Interface edits in a nanobody against a HicA family toxin

The target is a HicA family toxin of a type II toxin-antitoxin system from Pseudomonadota. Its site comprises a strand, neighboring loops and parts of two helices. All structures and binding outcomes described here are computed, and none is measured.

Target sequence: MFFSRISPLTYKEVSSALKRLGFVMKPKKSTAHEQWIRVDERGKFLVTVDKHLSPFDKALIQSMARQAGMTTKEFFKECKK

Starting nanobody: QLQLVESGGGLVQAGGSMRLSCAASGSISSHTMGWHRQAPGKQRELVAAILFGFTNYDDSVKGRFTISRDNTKNTVYLQMNSLKVEDTAVYYCARLTAGRYGKIYWGQGTQVTVSS

In silico complex, binder last:
């Protein structure tokens, strides 16, 4: 059985995971729309987090994982730590 | 290959200040650098991170701690103000590297003890 079920994630779960993954939030232009960046040898990764959409559903989790350069399974696992 | 060496830890009274330094043996300018801490019996936790001019902090240290770096010296700093007994921990410098499964490079740690 692989990750076939994704429960909603809270903003705290997502933001804490992004911090652990080495993302740093850019200065906010608005209170709701956050941009988290990471740079490594392969390039720049930008994850957009809309705080008002928390708890994040499966579609949003999949989108954030893709932006982070990760599979949904990897990203979800990091968020549940 | 990359070596990270922390310094500046020690004993400090609550309410006091302390500055930690982390010297890197190689370039850090294009990597996320961070400080983590591990209190006795607890898991290692991220305290602060810096990438270029952008910074993040754990909620427990916001407004009290400041991360900075000097790329010409390959050095990362953690300025810790208004220290609390709860800040007592071994502090580790880290370089986050290479991709989603990349290795984190850790220093050996420096002890910070905050007495009341």
């Amino acid at each position: 059985m692989f990750f076939s079920r994704i429960s909603p994630l809270t903003y705290k779960e997502v933001s804490s995971a992004l911090k652990r993954l080495g993302f740093v939030m850019k200065p906010k232009k608005s209170t709701a729309h956050e941009q988290w960046i990471r740079v490594d040898e392969r390039g720049k990764f930008l994850v957009t987090v809309d705080k008002h959409l928390s708890p994040f559903d499966k579609a949003l989790i999949q989108s954030m994982a893709r932006q982070a350069g990760m599979t949904t399974k990897e990203f979800f696992k990091e968020c549940k730590k | 290959q990359l070596q990270l060496v922390e310094s500046g830890g020690g004993l400090v009274q609550a309410g006091g200040s302390m500055r930690l330094s982390c010297a890197a043996s190689g370039s850090i300018s294009s990597h996320t650098m961070g400080w983590h801490r591990q209190a006795p019996g607890k898991q290692r936790e991220l305290v602060a991170a810096i990438l270029f001019g952008f910074t993040n902090y754990d909620d427990s240290v916001k407004g009290r701690f400041t991360i900075s770096r000097d790329n010409t010296k390959n050095t990362v700093y953690l300025q810790m103000n208004s220290l609390k007994v709860e800040d007592t921990a071994v502090y580790y410098c880290a370089r986050l590297t290479a991709g989603r499964y990349g290795k984190i490079y850790w220093g050996q740690g420096t002890q910070v003890t905050v007495s009341s």

Numbering is sequential along each chain, and all edits are in the binder. Initially, binder CDR2 residues Leu51, Phe52 and Phe54 cover a patch around target Val24, Ile37 and Val39. Binder Thr32 and Asn56 hydrogen-bond to the target backbone, while CDR3 reaches target Glu74. Each variant is made from and compared with the template, the best design so far.

1. F54Y, N56K, L96R and Y101K together decrease predicted affinity. In the template, binder Asn56 hydrogen-bonds to the backbone of target Phe23 and Met25, and binder Leu96 rests on target Gly22. Long, charged side chains may fit poorly there, but the variant cannot be placed reliably and no edit is isolated.

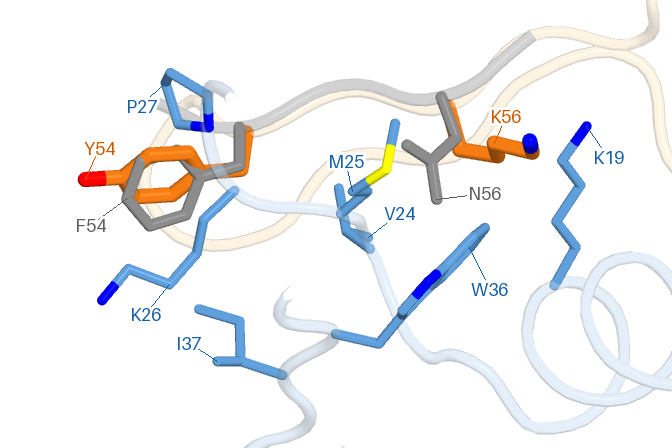
F54Y and N56K are overlaid on the template's pose near target Val24, Met25 and Ile37, with old side chains gray, new ones orange and target residues blue. In every panel, a dashed line is a polar contact in that particular model; the text goes by what most predictions agree on, which may be fewer bonds.

2. The variant with S30M, F52I, Y57L and Y101F is predicted to bind more weakly. It removes the ring that binder Phe52 lays against target Val39 and the hydroxyl of binder Tyr101, beside target Glu74. Either loss could matter, although the new contacts are uncertain.

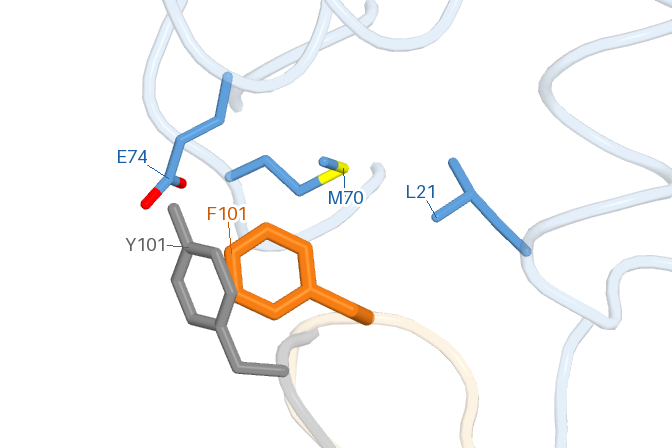
Y101F is shown with target Leu21, Met70 and Glu74.

3. F52L with A98F leaves predicted affinity about the same. Binder Leu52 loses the packing against target Val39, whereas binder Phe98 reaches target Leu21, Arg38 and Met70, which alanine did not. The salt bridge from binder Asp59 to target Lys12 also disappears. Gains and losses may cancel, and the template is retained.

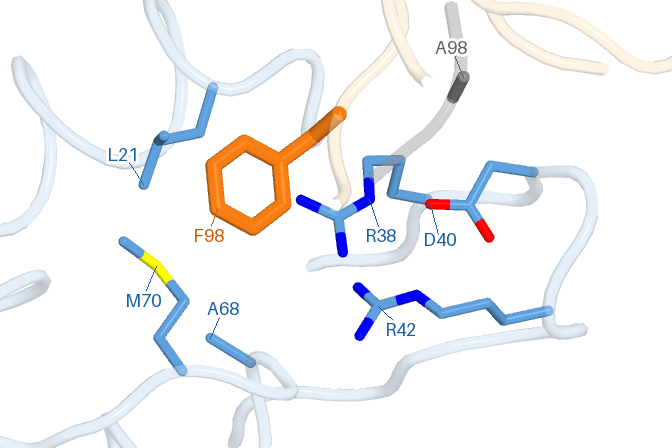
A98F is shown near target Leu21, Arg38 and Met70, with the old binder overlaid on the new pose.

4. S30F, F54Y, T97P and Y101R are favored by the calculation and enter the template. Binder Tyr54 keeps the ring contacts with target Val24, Lys26, Pro27 and Ile37, while positions 30 and 97 remain marginal. Binder Arg101 gives up tyrosine's packing on target Glu74, binder Leu51 loses target Val39, and binder Asp59 loses its salt bridge. These contacts do not explain the gain, though proline may stiffen CDR3.

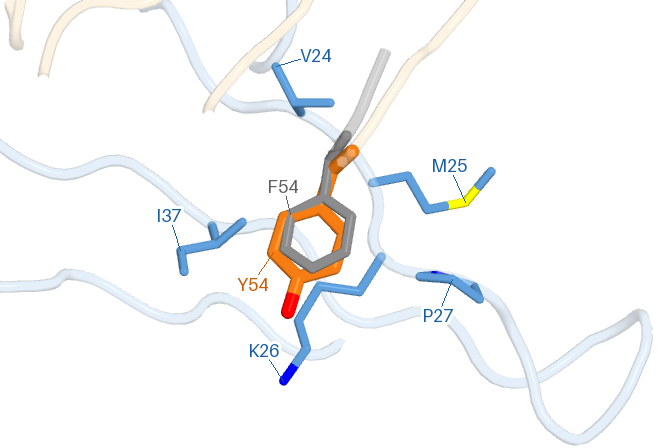
F54Y is shown with target Val24, Lys26, Pro27 and Ile37.

5. The predicted effect of Y57S and L96N is neutral, and neither is kept. Binder position 57 grazes target Lys19 with either side chain, and binder Asn96 lies against target Gly22 as leucine did. That contact apparently does not require a hydrophobic residue.

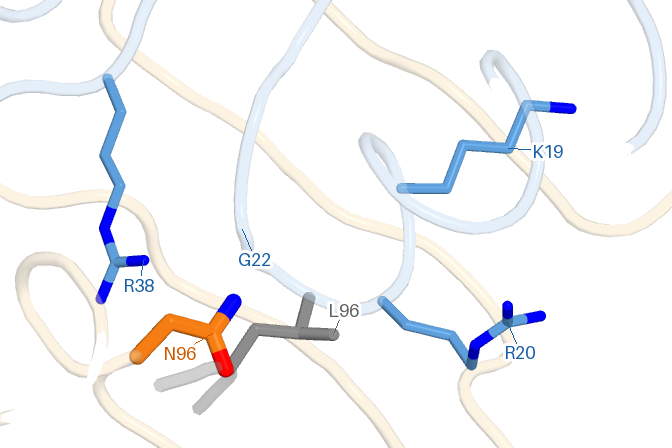
L96N is shown with target Lys19, Arg20, Gly22 and Arg38.

6. With L51F and P97G, predicted affinity decreases sharply. Binder Leu51 fits against target Val24, Ile37 and Arg38, where a rigid ring may be too bulky. Glycine could also loosen CDR3, although binder Pro97 itself makes little contact. No dependable complex emerges to separate these explanations.

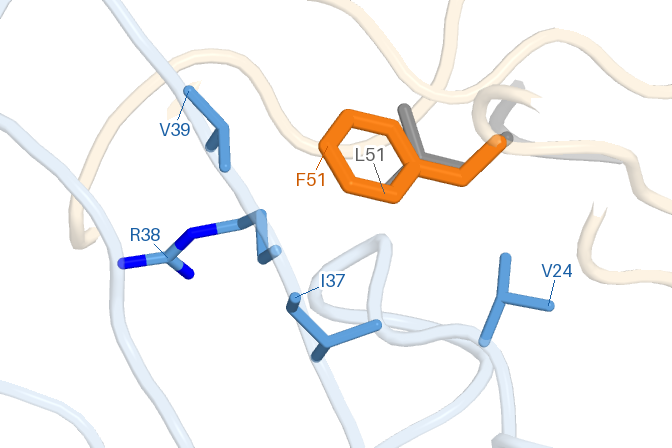
L51F is shown with target Val24, Ile37, Arg38 and Val39.

7. A49R and Y54R are strongly disfavored by the calculation. In the template, binder Ala49 lies at the edge of target Val24, and binder Tyr54 covers that residue along with target Lys26, Pro27 and Ile37. The new arrangement is unresolved, but two arginines plausibly suit neither the nonpolar surface nor the lysine's charge.

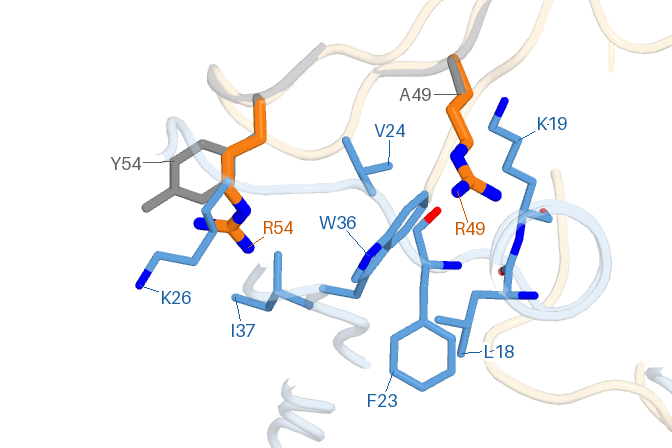
Y54R and A49R are overlaid on the template's pose near target Val24, Lys26 and Ile37.

8. The single edit N56F has a large negative predicted effect. Binder Asn56 sits against target Val24 and Met25 and hydrogen-bonds to the latter's backbone. Phenylalanine cannot form this bond and needs more room, which probably explains why the variant finds no clear placement.

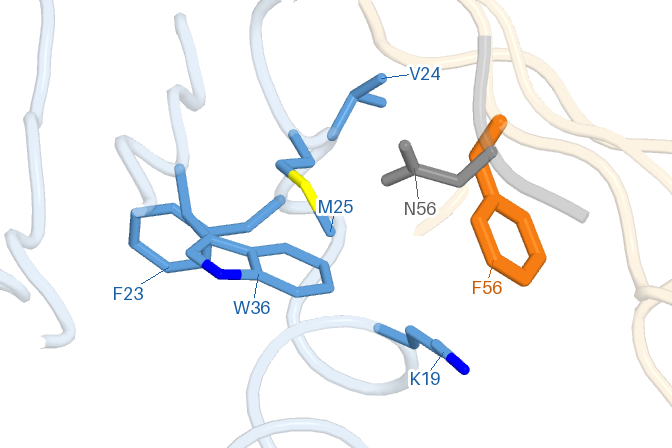
N56F is shown with target Phe23, Val24 and Met25.

9. Combining H31Y, P97D, A98S and R101Y decreases predicted affinity. Binder His31 and Arg101 have no persistent contacts to lose, while binder Ala98 meets target Asp40. An aspartate at binder position 97 might repel that residue or relax the loop, but the variant's geometry is too uncertain to tell.

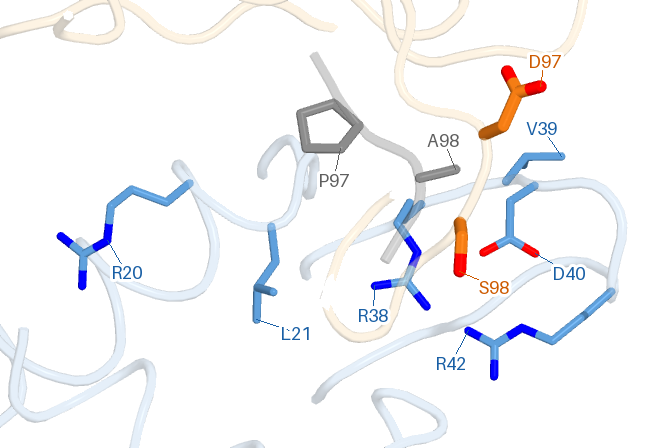
A98S and P97D are shown with target Leu21, Arg38 and Asp40.

10. The T32Y variant is predicted to bind much more weakly. Binder Thr32, in CDR1, nestles against target Gly22 and hydrogen-bonds to its backbone. Glycine allows a close approach that likely leaves no space for tyrosine, and no reliable binding mode is found.

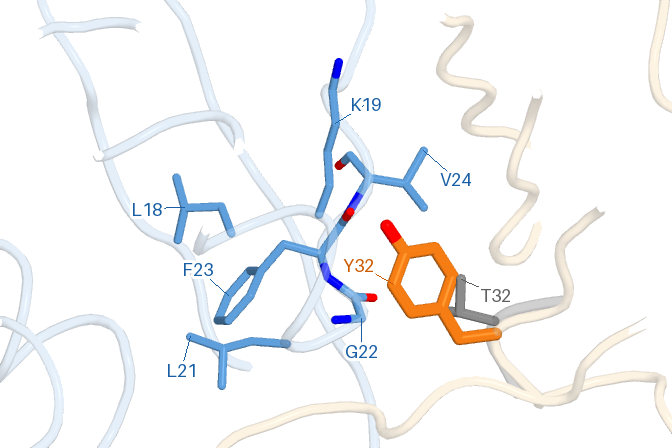
T32Y is overlaid on the template's pose near target Gly22, Phe23 and Val24.

11. For L96R, P97Q, A98S and R100E, the predicted effect is negative. Binder Arg100 lies along target Met70 and Glu74, so glutamate there may be repelled. Binder Arg96 could also crowd target Gly22, where leucine and asparagine both fit. With the new contacts undetermined, the cause remains open.

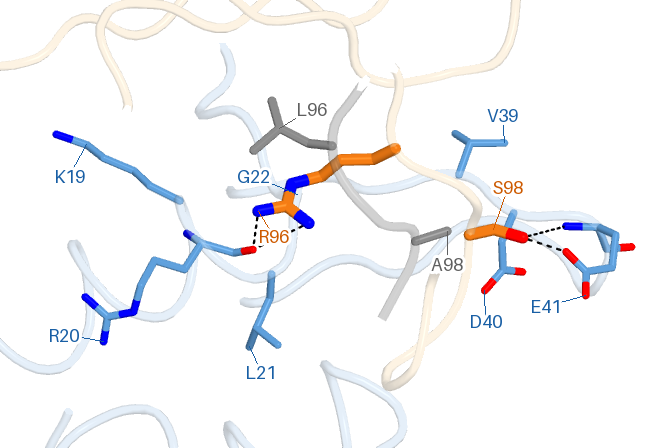
L96R and A98S are shown with target Gly22, Val39 and Asp40.

12. F30L, A49G, L51D and P97G greatly decrease predicted affinity. Of the replaced binder residues, only Leu51 packs substantially, against target Val24, Ile37 and Arg38. Burying aspartate there would probably be costly. However, the variant has no well-defined orientation and, like variant 6, also loses binder Pro97.

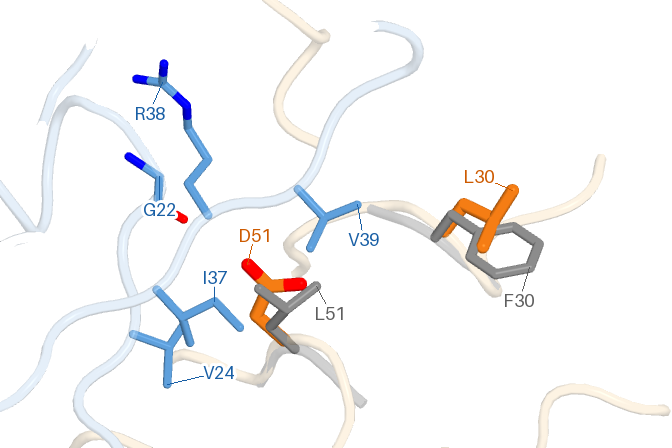
L51D and F30L are overlaid on the template's pose near target Val24, Ile37 and Val39.

13. T32Q alone is heavily disfavored by the calculation. Glutamine can form hydrogen bonds, yet no trustworthy interface replaces the one in which binder Thr32 meets the backbone of target Gly22. Together with T32Y, this suggests that the position needs a short side chain and that polarity is insufficient.

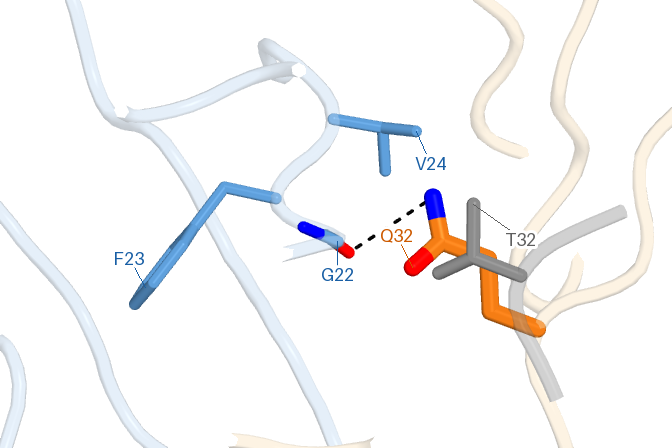
T32Q is shown with target Gly22, Phe23 and Val24.

14. With T55Y and N56D, the nanobody is predicted to bind more weakly. Binder Thr55 only skims target Val24 and Met25, whereas binder Asn56 bonds to the backbone there. Aspartate keeps asparagine's size but lacks its hydrogen-bond donor. This is a plausible cause, although the complex is poorly defined and the added tyrosine may contribute.

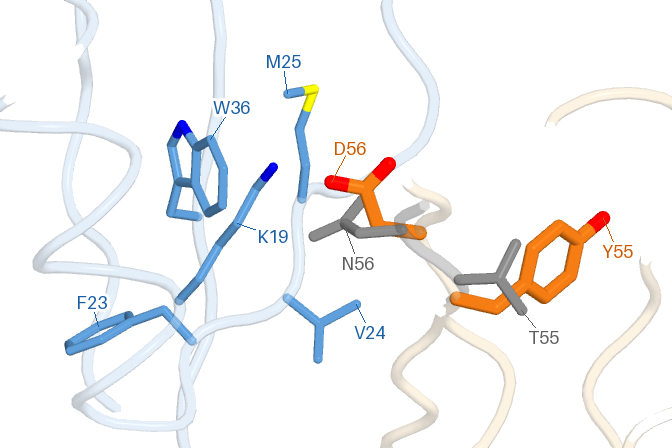
N56D and T55Y are shown with target Phe23, Val24 and Met25.

15. F30Y and Y57F produce no appreciable change in predicted affinity, so the template stands. Before and after, these binder positions only brush target Val39 and Lys19, respectively. Adding or removing a hydroxyl seems to matter little at the rim.

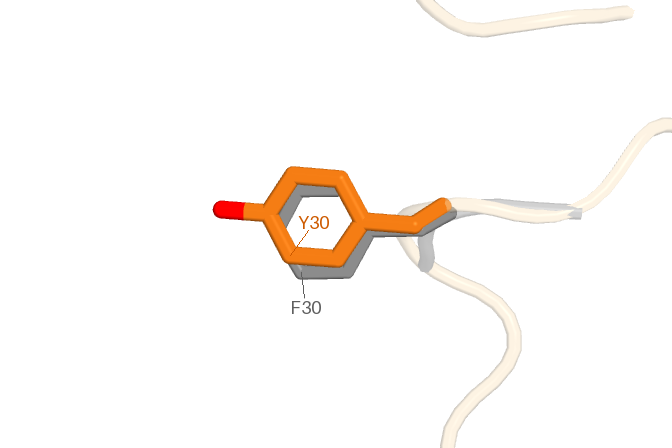
F30Y is shown with no target residue close enough to be drawn.

16. R100P increases predicted affinity and is carried forward. Binder Pro100 keeps the contact with target Met70 but leaves target Glu74, which now forms a salt bridge with binder Arg101. Proline may shape CDR3 so that the neighboring arginine reaches the carboxylate, while its nonpolar ring suits methionine.

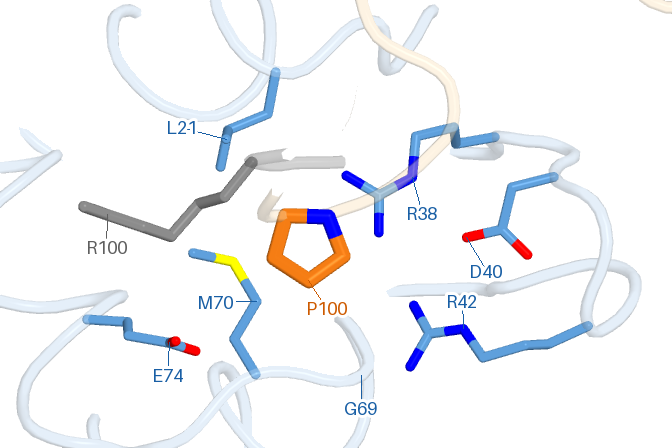
R100P is shown with target Leu21, Met70 and Glu74.

17. The variant with Y57L and A98S is predicted to bind more tightly and becomes the template. Binder position 57 has no lasting contact before or after. Binder Ala98 packed against target Asp40, whereas serine only lightly touches target Val39 and Asp40. The contacts do not account for the gain, and neither edit can be credited alone.

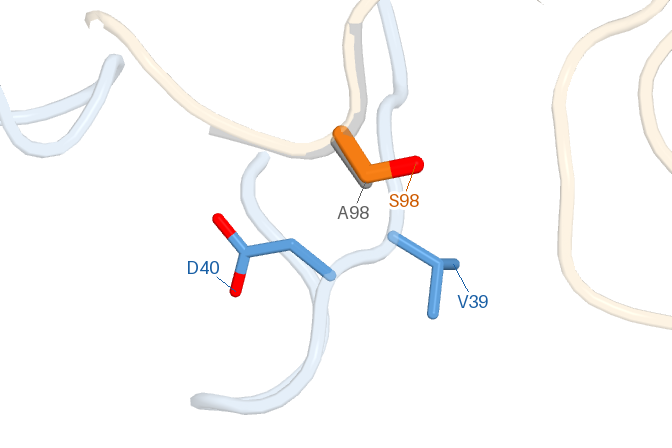
A98S is shown with target Val39 and Asp40.

Variant 17 is the best design overall, carrying S30F, F54Y, Y57L, T97P, A98S, R100P and Y101R. Its interface is modelled with confidence, and it is predicted to bind far more tightly than the starting nanobody.

Final sequence: QLQLVESGGGLVQAGGSMRLSCAASGSISFHTMGWHRQAPGKQRELVAAILFGYTNLDDSVKGRFTISRDNTKNTVYLQMNSLKVEDTAVYYCARLPSGPRGKIYWGQGTQVTVSS

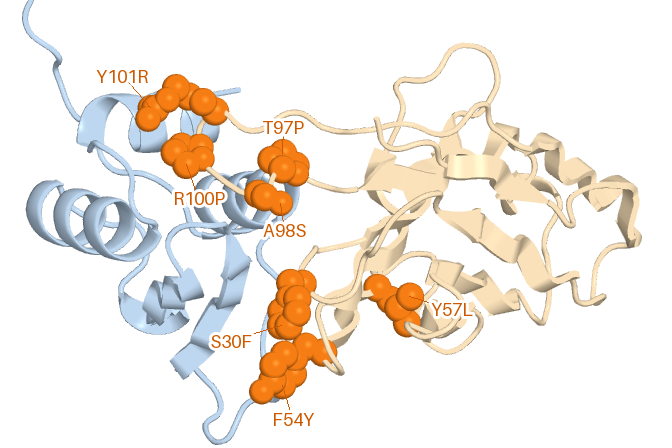
The final complex is shown with the target pale blue, the binder pale orange and side chains that differ from the start as orange spheres.

The predictions favor a binder with short, neutral hydrogen-bonding side chains against the target's loop backbone: binder Thr32 at target Gly22, and binder Asn56 at target Met25. Single edits support these two positions directly. Beside them, the favored designs keep hydrophobic packing, with binder Leu51 on target Val24, Ile37 and Arg38, binder Phe52 on target Val39, and an aromatic ring at binder position 54 over target Lys26, Pro27 and Ile37. The evidence for these comes from combined edits.

In CDR3, the predictions favor binder Pro97 and Pro100 against target Leu21 and Met70, respectively, with binder Arg101 paired to target Glu74. Binder position 96 accepts leucine or asparagine, and peripheral positions 30 and 57 tolerate several side chains. The calculations argue most clearly against larger residues at binder positions 32 and 56. More tentatively, they disfavor bulk or charge at 51, charge at 49, 54, 56 or 96, and loss of the proline at 97.